The target is a YybH family protein from an unclassified Ruegeria bacterium, and this sequence may be just one domain of it: MRKLLTLGAFALTATAAFADDPVAELNAVNDAFNAGIAEQDVQGLLGLYRENTMWIEPGKPMTEGLDEARKLFEFVTSKNGDVTHSINHLFVSDDASLAVMIGDVNVKIESAGIDGHGTYLYVLDQVDDEWKIIGDMWNQVAE

The site spans a loop (E57 to P61), a helical face (E68, K71, L72, F75, K79), the stretch from A112 to D115, and the C-terminal strand and tail (W138 to E143).

The binder is a nanobody, numbered sequentially along its chain, and starts as: EVQLVESGGGVVQPGGSLRLSCVASRIISSNSMFAWYRQTPGNQRDWLATIVTPDFQDYADSVKGRFTVSRDNAKNTVYLQMNSLRPEDTALYYCRDIGRYYWGQGTLVTVSS

Folding the sequences together gives this model.
């Protein structure tokens, strides 16, 4: 947002316009997840999450923290599993401090006989210009 | 339609063991996740254990180390091995295919001296 009086004095508003693309930034989080799975990078995957992330698996109580995520990512990567997230919906708060991402997950782990799909839901917050997952919920579609 | 039938409940003394079975009416898919729950009168069902694969299971703290969930897809069966049973384990026990939201009749476990 530039003032009409001075363009140079308000380059800050142009910079803010370039920095305010939360859709691109949230797509980058999704891309980082898919890359982390493909590269078997458990630490990189965990780095997408806040330390006190709410973790919501089907059929069991919610947990907090990274322990369940680490257990799952270690299992998937140890089996050379393929997990892919594709975004369907993004909802971003007016001030770009909070977002909800909903999409499709596909899972293939040949050694375990798994070839399934479902829906994932992220709640993310932006702190210090960085989006992190604060809630992760998913289901699996019954065959 | 797929139905799950729990069995193997009974009366046992504290410290004893029981093995519960959950038999599906159709072939169990390797993609299916199964869980065990229990319910006491007047309370909500409590989650106990989940099995995704033979190598990937999870347990509630109240039963960890005492209960073991397992699956045999060739027999269309999920098991709950319950060891070191306590009076507070007395409940109606249910299994569920997590992708399906049906409850069976359950199987009653009574732990009494």
């Amino acid at each position: 947002m530039r003032k009409l009086l001075t363009l140079g004095a308000f380059a800050l508003t142009a910079t803010a316009a370039f920095a305010d693309d939360p859709v691109a930034e949230l797509n980058a989080v999704n891309d980082a997840f898919n890359a982390g799975i493909a590269e078997q990078d458990v630490q990189g995957l965990l780095g997408l999450y806040r330390e006190n992330t709410m973790w919501i698996e089907p059929g069991k109580p919610m947990t907090e923290g990274l322990d369940e995520a680490r257990k799952l990512f270690e299992f998937v990567t140890s089996k050379n599993g393929d997990v892919t997230h594709s975004i369907n919906h993004l909802f971003v708060s007016d001030d770009a401090s909070l977002a909800v991402m909903i999409g499709d997950v596909n899972v293939k782990i040949e050694s375990a006989g798994i070839d399934g799909h479902g829906t994932y839901l992220y709640v993310l917050d932006q702190v210090d210009d960085e989006w992190k997952i604060i809630g992760d919920m998913w289901n699996q579609v019954a065959e | 339609e797929v139905q799950l039938v729990e069995s193997g409940g009974g009366v046992v003394q504290p410290g004893g063991s029981l093995r519960l079975s959950c038999v599906a009416s159709r072939i169990i898919s390797s993609n299916s996740m199964f869980a065990w729950y229990r319910q006491t009168p007047g309370n909500q069902r409590d989650w106990l254990a989940t099995i995704v694969t033979p190598d990937f299971q999870d347990y509630a703290d109240s039963v960890k180390g005492r209960f073991t969930v397992s699956r045999d897809n060739a027999k269309n069966t999920v098991y709950l091995q319950m060891n070191s049973l306590r009076p507070e384990d007395t409940a109606l026990y249910y299994c569920r295919d997590i992708g399906r939201y049906y409850w069976g009749q359950g199987t009653l476990v009574t732990v009494s001296s």

All structures and binding effects here are computed, not measured in a laboratory. Each mutant is built on and compared with the reference, the best design so far.

Weaker or stronger: the binder with N31R in CDR1?

Prediction: Much weaker. Binder N31 lies against target I114 and D115 and hydrogen bonds with the D115 backbone, Q140 and E143. With arginine, no reliable binding mode emerges. The long side chain probably cannot fit this close-set polar spot, despite the nearby acids.

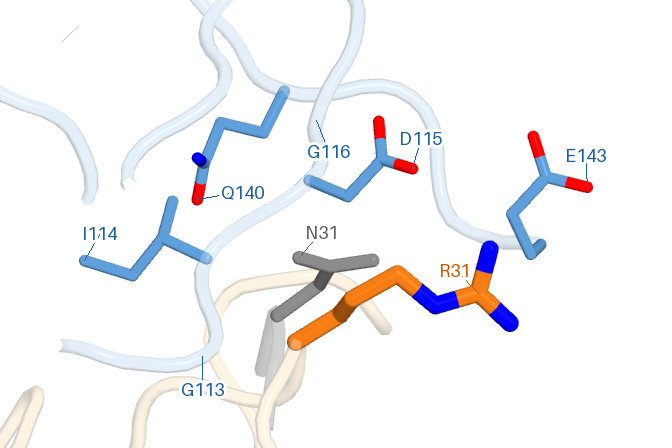
N31R near target I114, D115, Q140 and E143, with the old side chain gray, the new one orange and target residues blue. The close-ups each come from a single predicted structure, whose polar contacts are dashed; a bond that most other predictions lack is treated as absent in the text.

Is the R100E mutant, altered in CDR3, the better binder?

Prediction: Yes, better, and it becomes the reference. Arginine touches target A142 and hydrogen bonds to the E143 backbone, whereas glutamate makes no lasting contact. The contacts do not explain the gain.

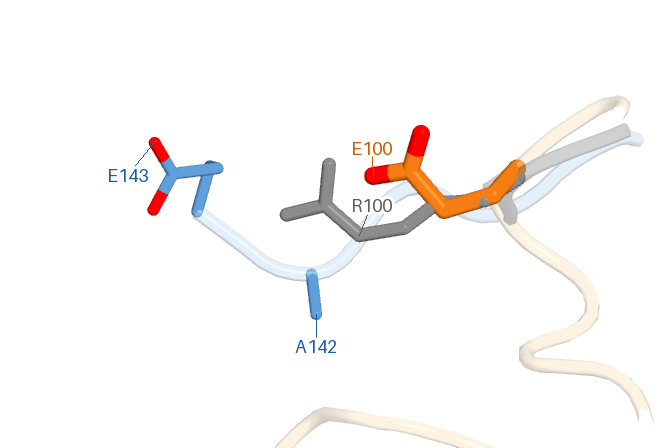
R100E beside target A142 and E143.

Are S29W, D58E and I98F together likely to hurt the interaction?

Prediction: Yes, badly, leaving no dependable placement of the binder. In the reference, CDR1's S29 has no stable contact, CDR2's D58 forms salt bridges with target K60 and K71 near E68, and CDR3's I98 rests on P58. All the replacements are larger, so crowding is plausible, but none can be blamed individually.

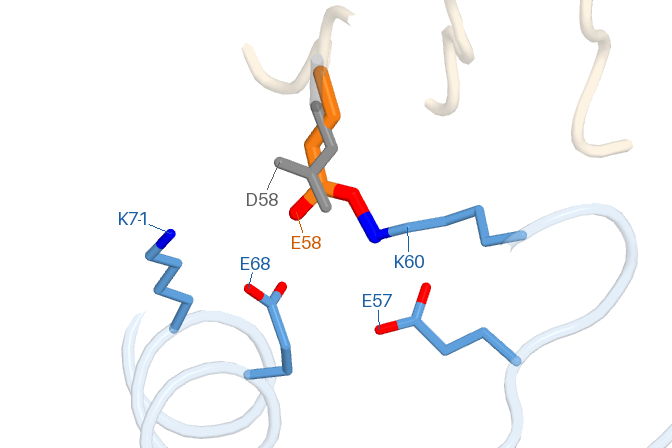
D58E among target E57, K60, E68 and K71.

Should we worry about S30N in CDR1?

Prediction: No, it should enhance binding, and it is carried forward. Serine lies against target G113, while asparagine hydrogen bonds to the backbone of A112. Its longer reach probably lets the amide find that partner.

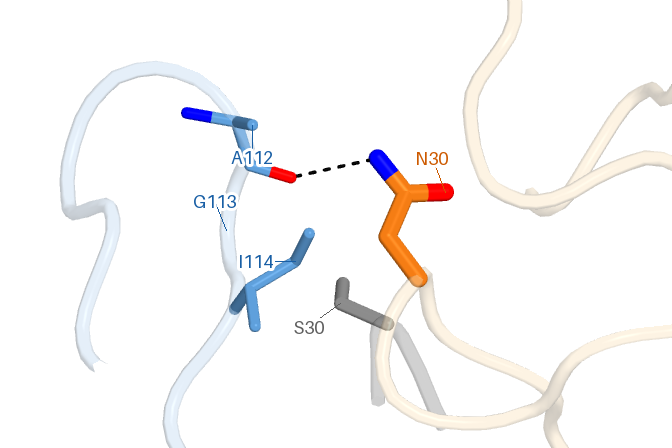
S30N near target A112, G113 and I114.

Does T53I in CDR2 improve or spoil binding?

Prediction: It seems to do neither, so T53 stays. Threonine only grazes target F75, A112 and I114. Isoleucine settles against F75 and A112, a reasonable hydrophobic match that brings no evident benefit.

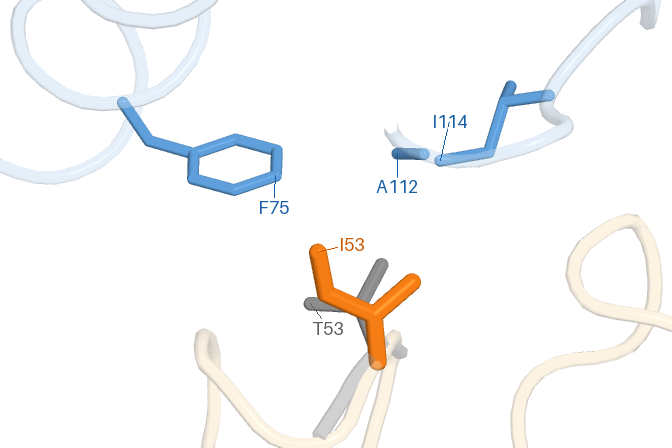
T53I facing target F75, A112 and I114.

Weaker or stronger: the binder with S32T in CDR1?

Prediction: Neither, and S32 is retained. Serine just brushes target Q140, and threonine has no persistent contact, so the added methyl group seems to matter little.

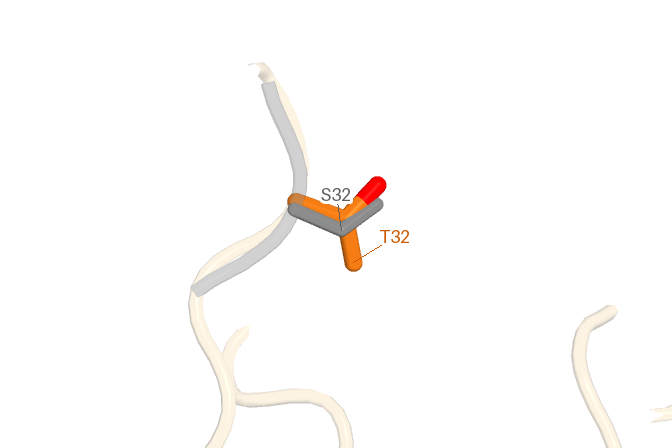
S32T, with no target residue close enough to be drawn.

Does F56I in CDR2 make a better binder?

Prediction: No, a far worse one. Phenylalanine covers target K71, L72 and F75, while isoleucine reaches only F75. Binder D55 also loses its salt bridge to K79, and Q57 and D58 lose their bonds to K71. The flat ring apparently seats this whole part of the binder against the helix.

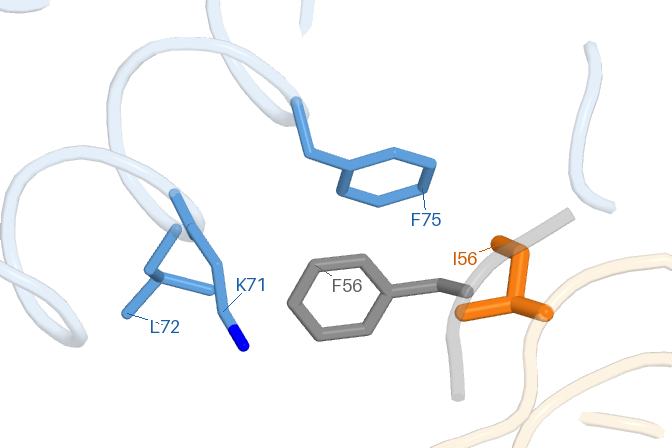
F56I against target K71, L72 and F75.

Is the combination of N31S, Q57T and I98V likely to hurt the interaction?

Prediction: No, it should help, and all three enter the reference. Serine keeps position 31's hydrogen bonds to the target's D115 backbone and Q140, though it no longer nestles against D115. In CDR2, T57 preserves the backbone hydrogen bond to K71. V98 touches G59 as well as P58. Smaller side chains may allow a closer fit, but the credit cannot be divided.

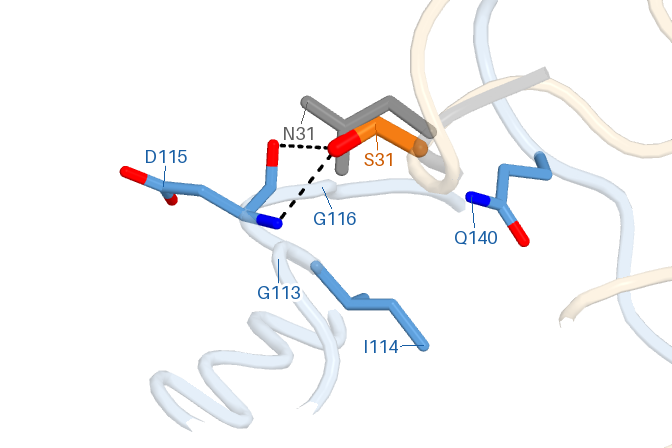
N31S near target I114, D115 and Q140.

Should we worry about N30A?

Prediction: Yes, binding worsens, so N30 stays. Alanine gives up the hydrogen bond to the target's A112 backbone and touches G113, as serine did. Both shorter residues fare worse than asparagine, which suggests that this bond matters.

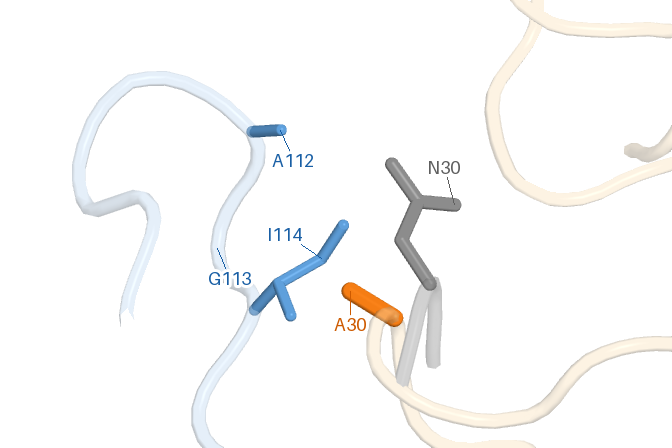
N30A near target A112, G113 and I114.

Does F56W improve or spoil binding?

Prediction: It tends to spoil it, so F56 remains. Tryptophan keeps target L72 and F75 but loses K71, and binder T57's backbone bond to K71 goes too. Taken with the isoleucine result, this suggests that the helix needs phenylalanine's particular size and shape.

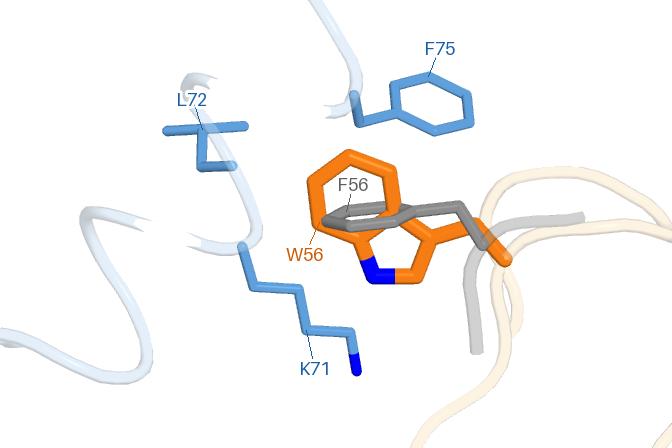
F56W against target K71, L72 and F75.

Weaker or stronger: the binder with G99F in CDR3?

Prediction: Stronger, making this the new reference. Glycine only skims target Q140 and A142, whereas phenylalanine presses against both and against P58 and W138. Binder M33 also gains contact with W138, and Y37 with G59. The ring probably fills an empty, partly hydrophobic space between the target's loop and strand.

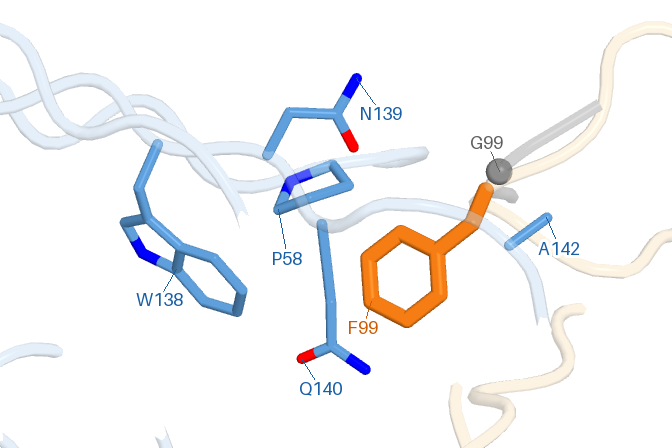
G99F among target P58, W138, Q140 and A142.

Does the reversion S31N make a better binder?

Prediction: No, a comparable one, so S31 stays. Both residues hydrogen bond to the target's D115 backbone and touch E143. Asparagine adds packing with D115 and a backbone bond to Q140, but binder Y37 loses its packing with G59. Either compact polar residue appears to fit.

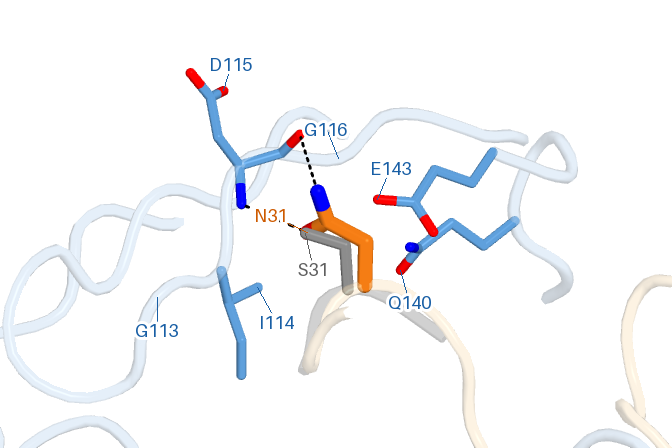
S31N near target D115, Q140 and E143.

Is S29T likely to hurt the interaction?

Prediction: No, it probably stays the same, and S29 is kept. In the current reference, serine hydrogen bonds to target E143, and threonine's hydroxyl can do the same job.

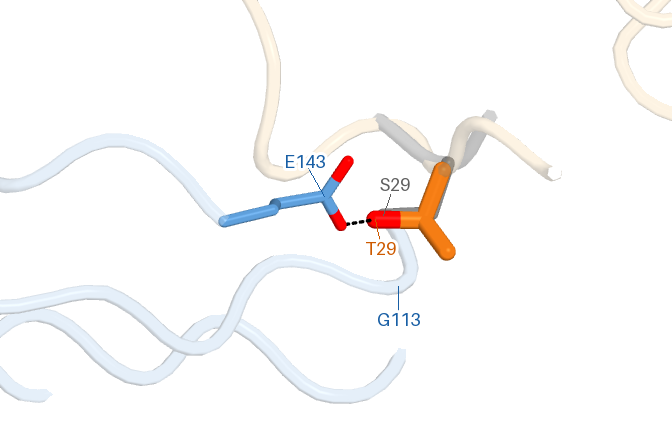
S29T near target G113 and E143.

Should we worry about E100M?

Prediction: No, it seems to leave binding alone, and E100 remains. Glutamate now touches target A142, as does methionine. Negative charge therefore looks unnecessary, and the earlier gain may have come from removing arginine.

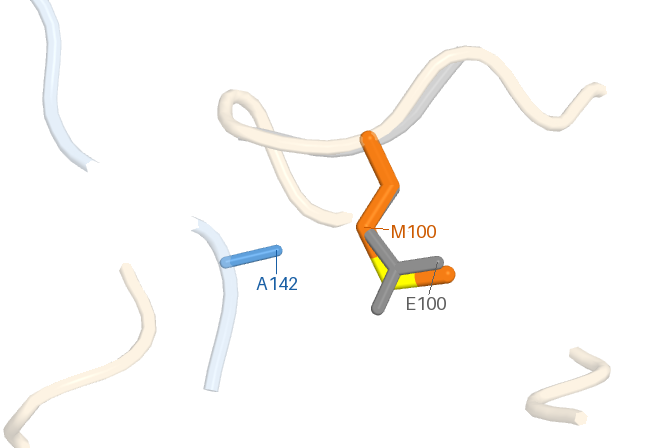
E100M beside target A142.

Does I28T in CDR1 improve or spoil binding?

Prediction: It tends to spoil it, so I28 stays. Isoleucine has only glancing contact with target E143, and threonine has none that lasts. Yet binder S31 and S32 lose their contacts with E143, and Y37 its packing with G59. Isoleucine may support the shape of CDR1.

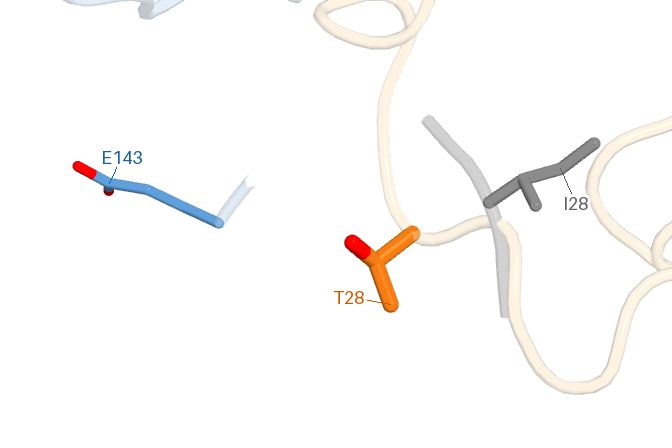
I28T near target E143.

The best design is the G99F mutant, which carries S30N, N31S, Q57T, I98V, G99F and R100E. It is predicted to bind far better than the start, with a confidently modelled interface: EVQLVESGGGVVQPGGSLRLSCVASRIISNSSMFAWYRQTPGNQRDWLATIVTPDFTDYADSVKGRFTVSRDNAKNTVYLQMNSLRPEDTALYYCRDVFEYYWGQGTLVTVSS

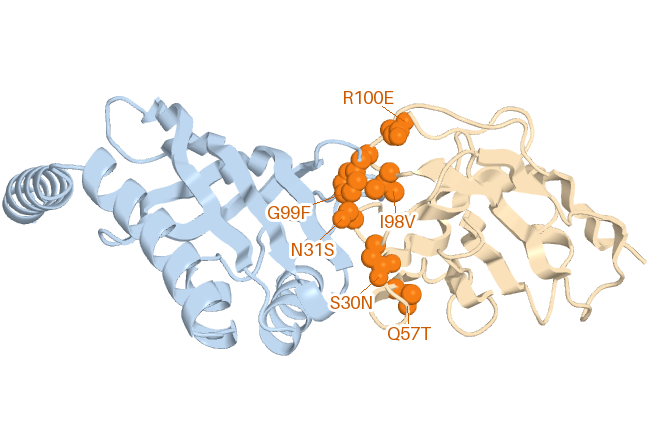
The final complex, with the target pale blue, the binder pale orange and the side chains that differ from the start as orange spheres.

The predictions favor a binder with phenylalanine at 56, against target K71, L72 and F75, and at 99, between P58 and W138. Around these rings, the modelled interface pairs binder D55 with K79 and D58 with K60 and K71, while the backbone of T57 bonds to K71. Binder Y37, W47 and V98 cover the target's P58 to P61 loop.

In CDR1, the predictions favor compact polar side chains: asparagine at 30 for the A112 backbone, serine or asparagine at 31 for the D115 backbone, and serine or threonine at 29 for E143, with isoleucine kept at 28. Positions 32 and 53 tolerate the modest changes tried, and 100 accepts glutamate or methionine. The choices to avoid are arginine at 31 or 100, alanine at 30, threonine at 28, isoleucine or tryptophan at 56, and the combination of S29W, D58E and I98F.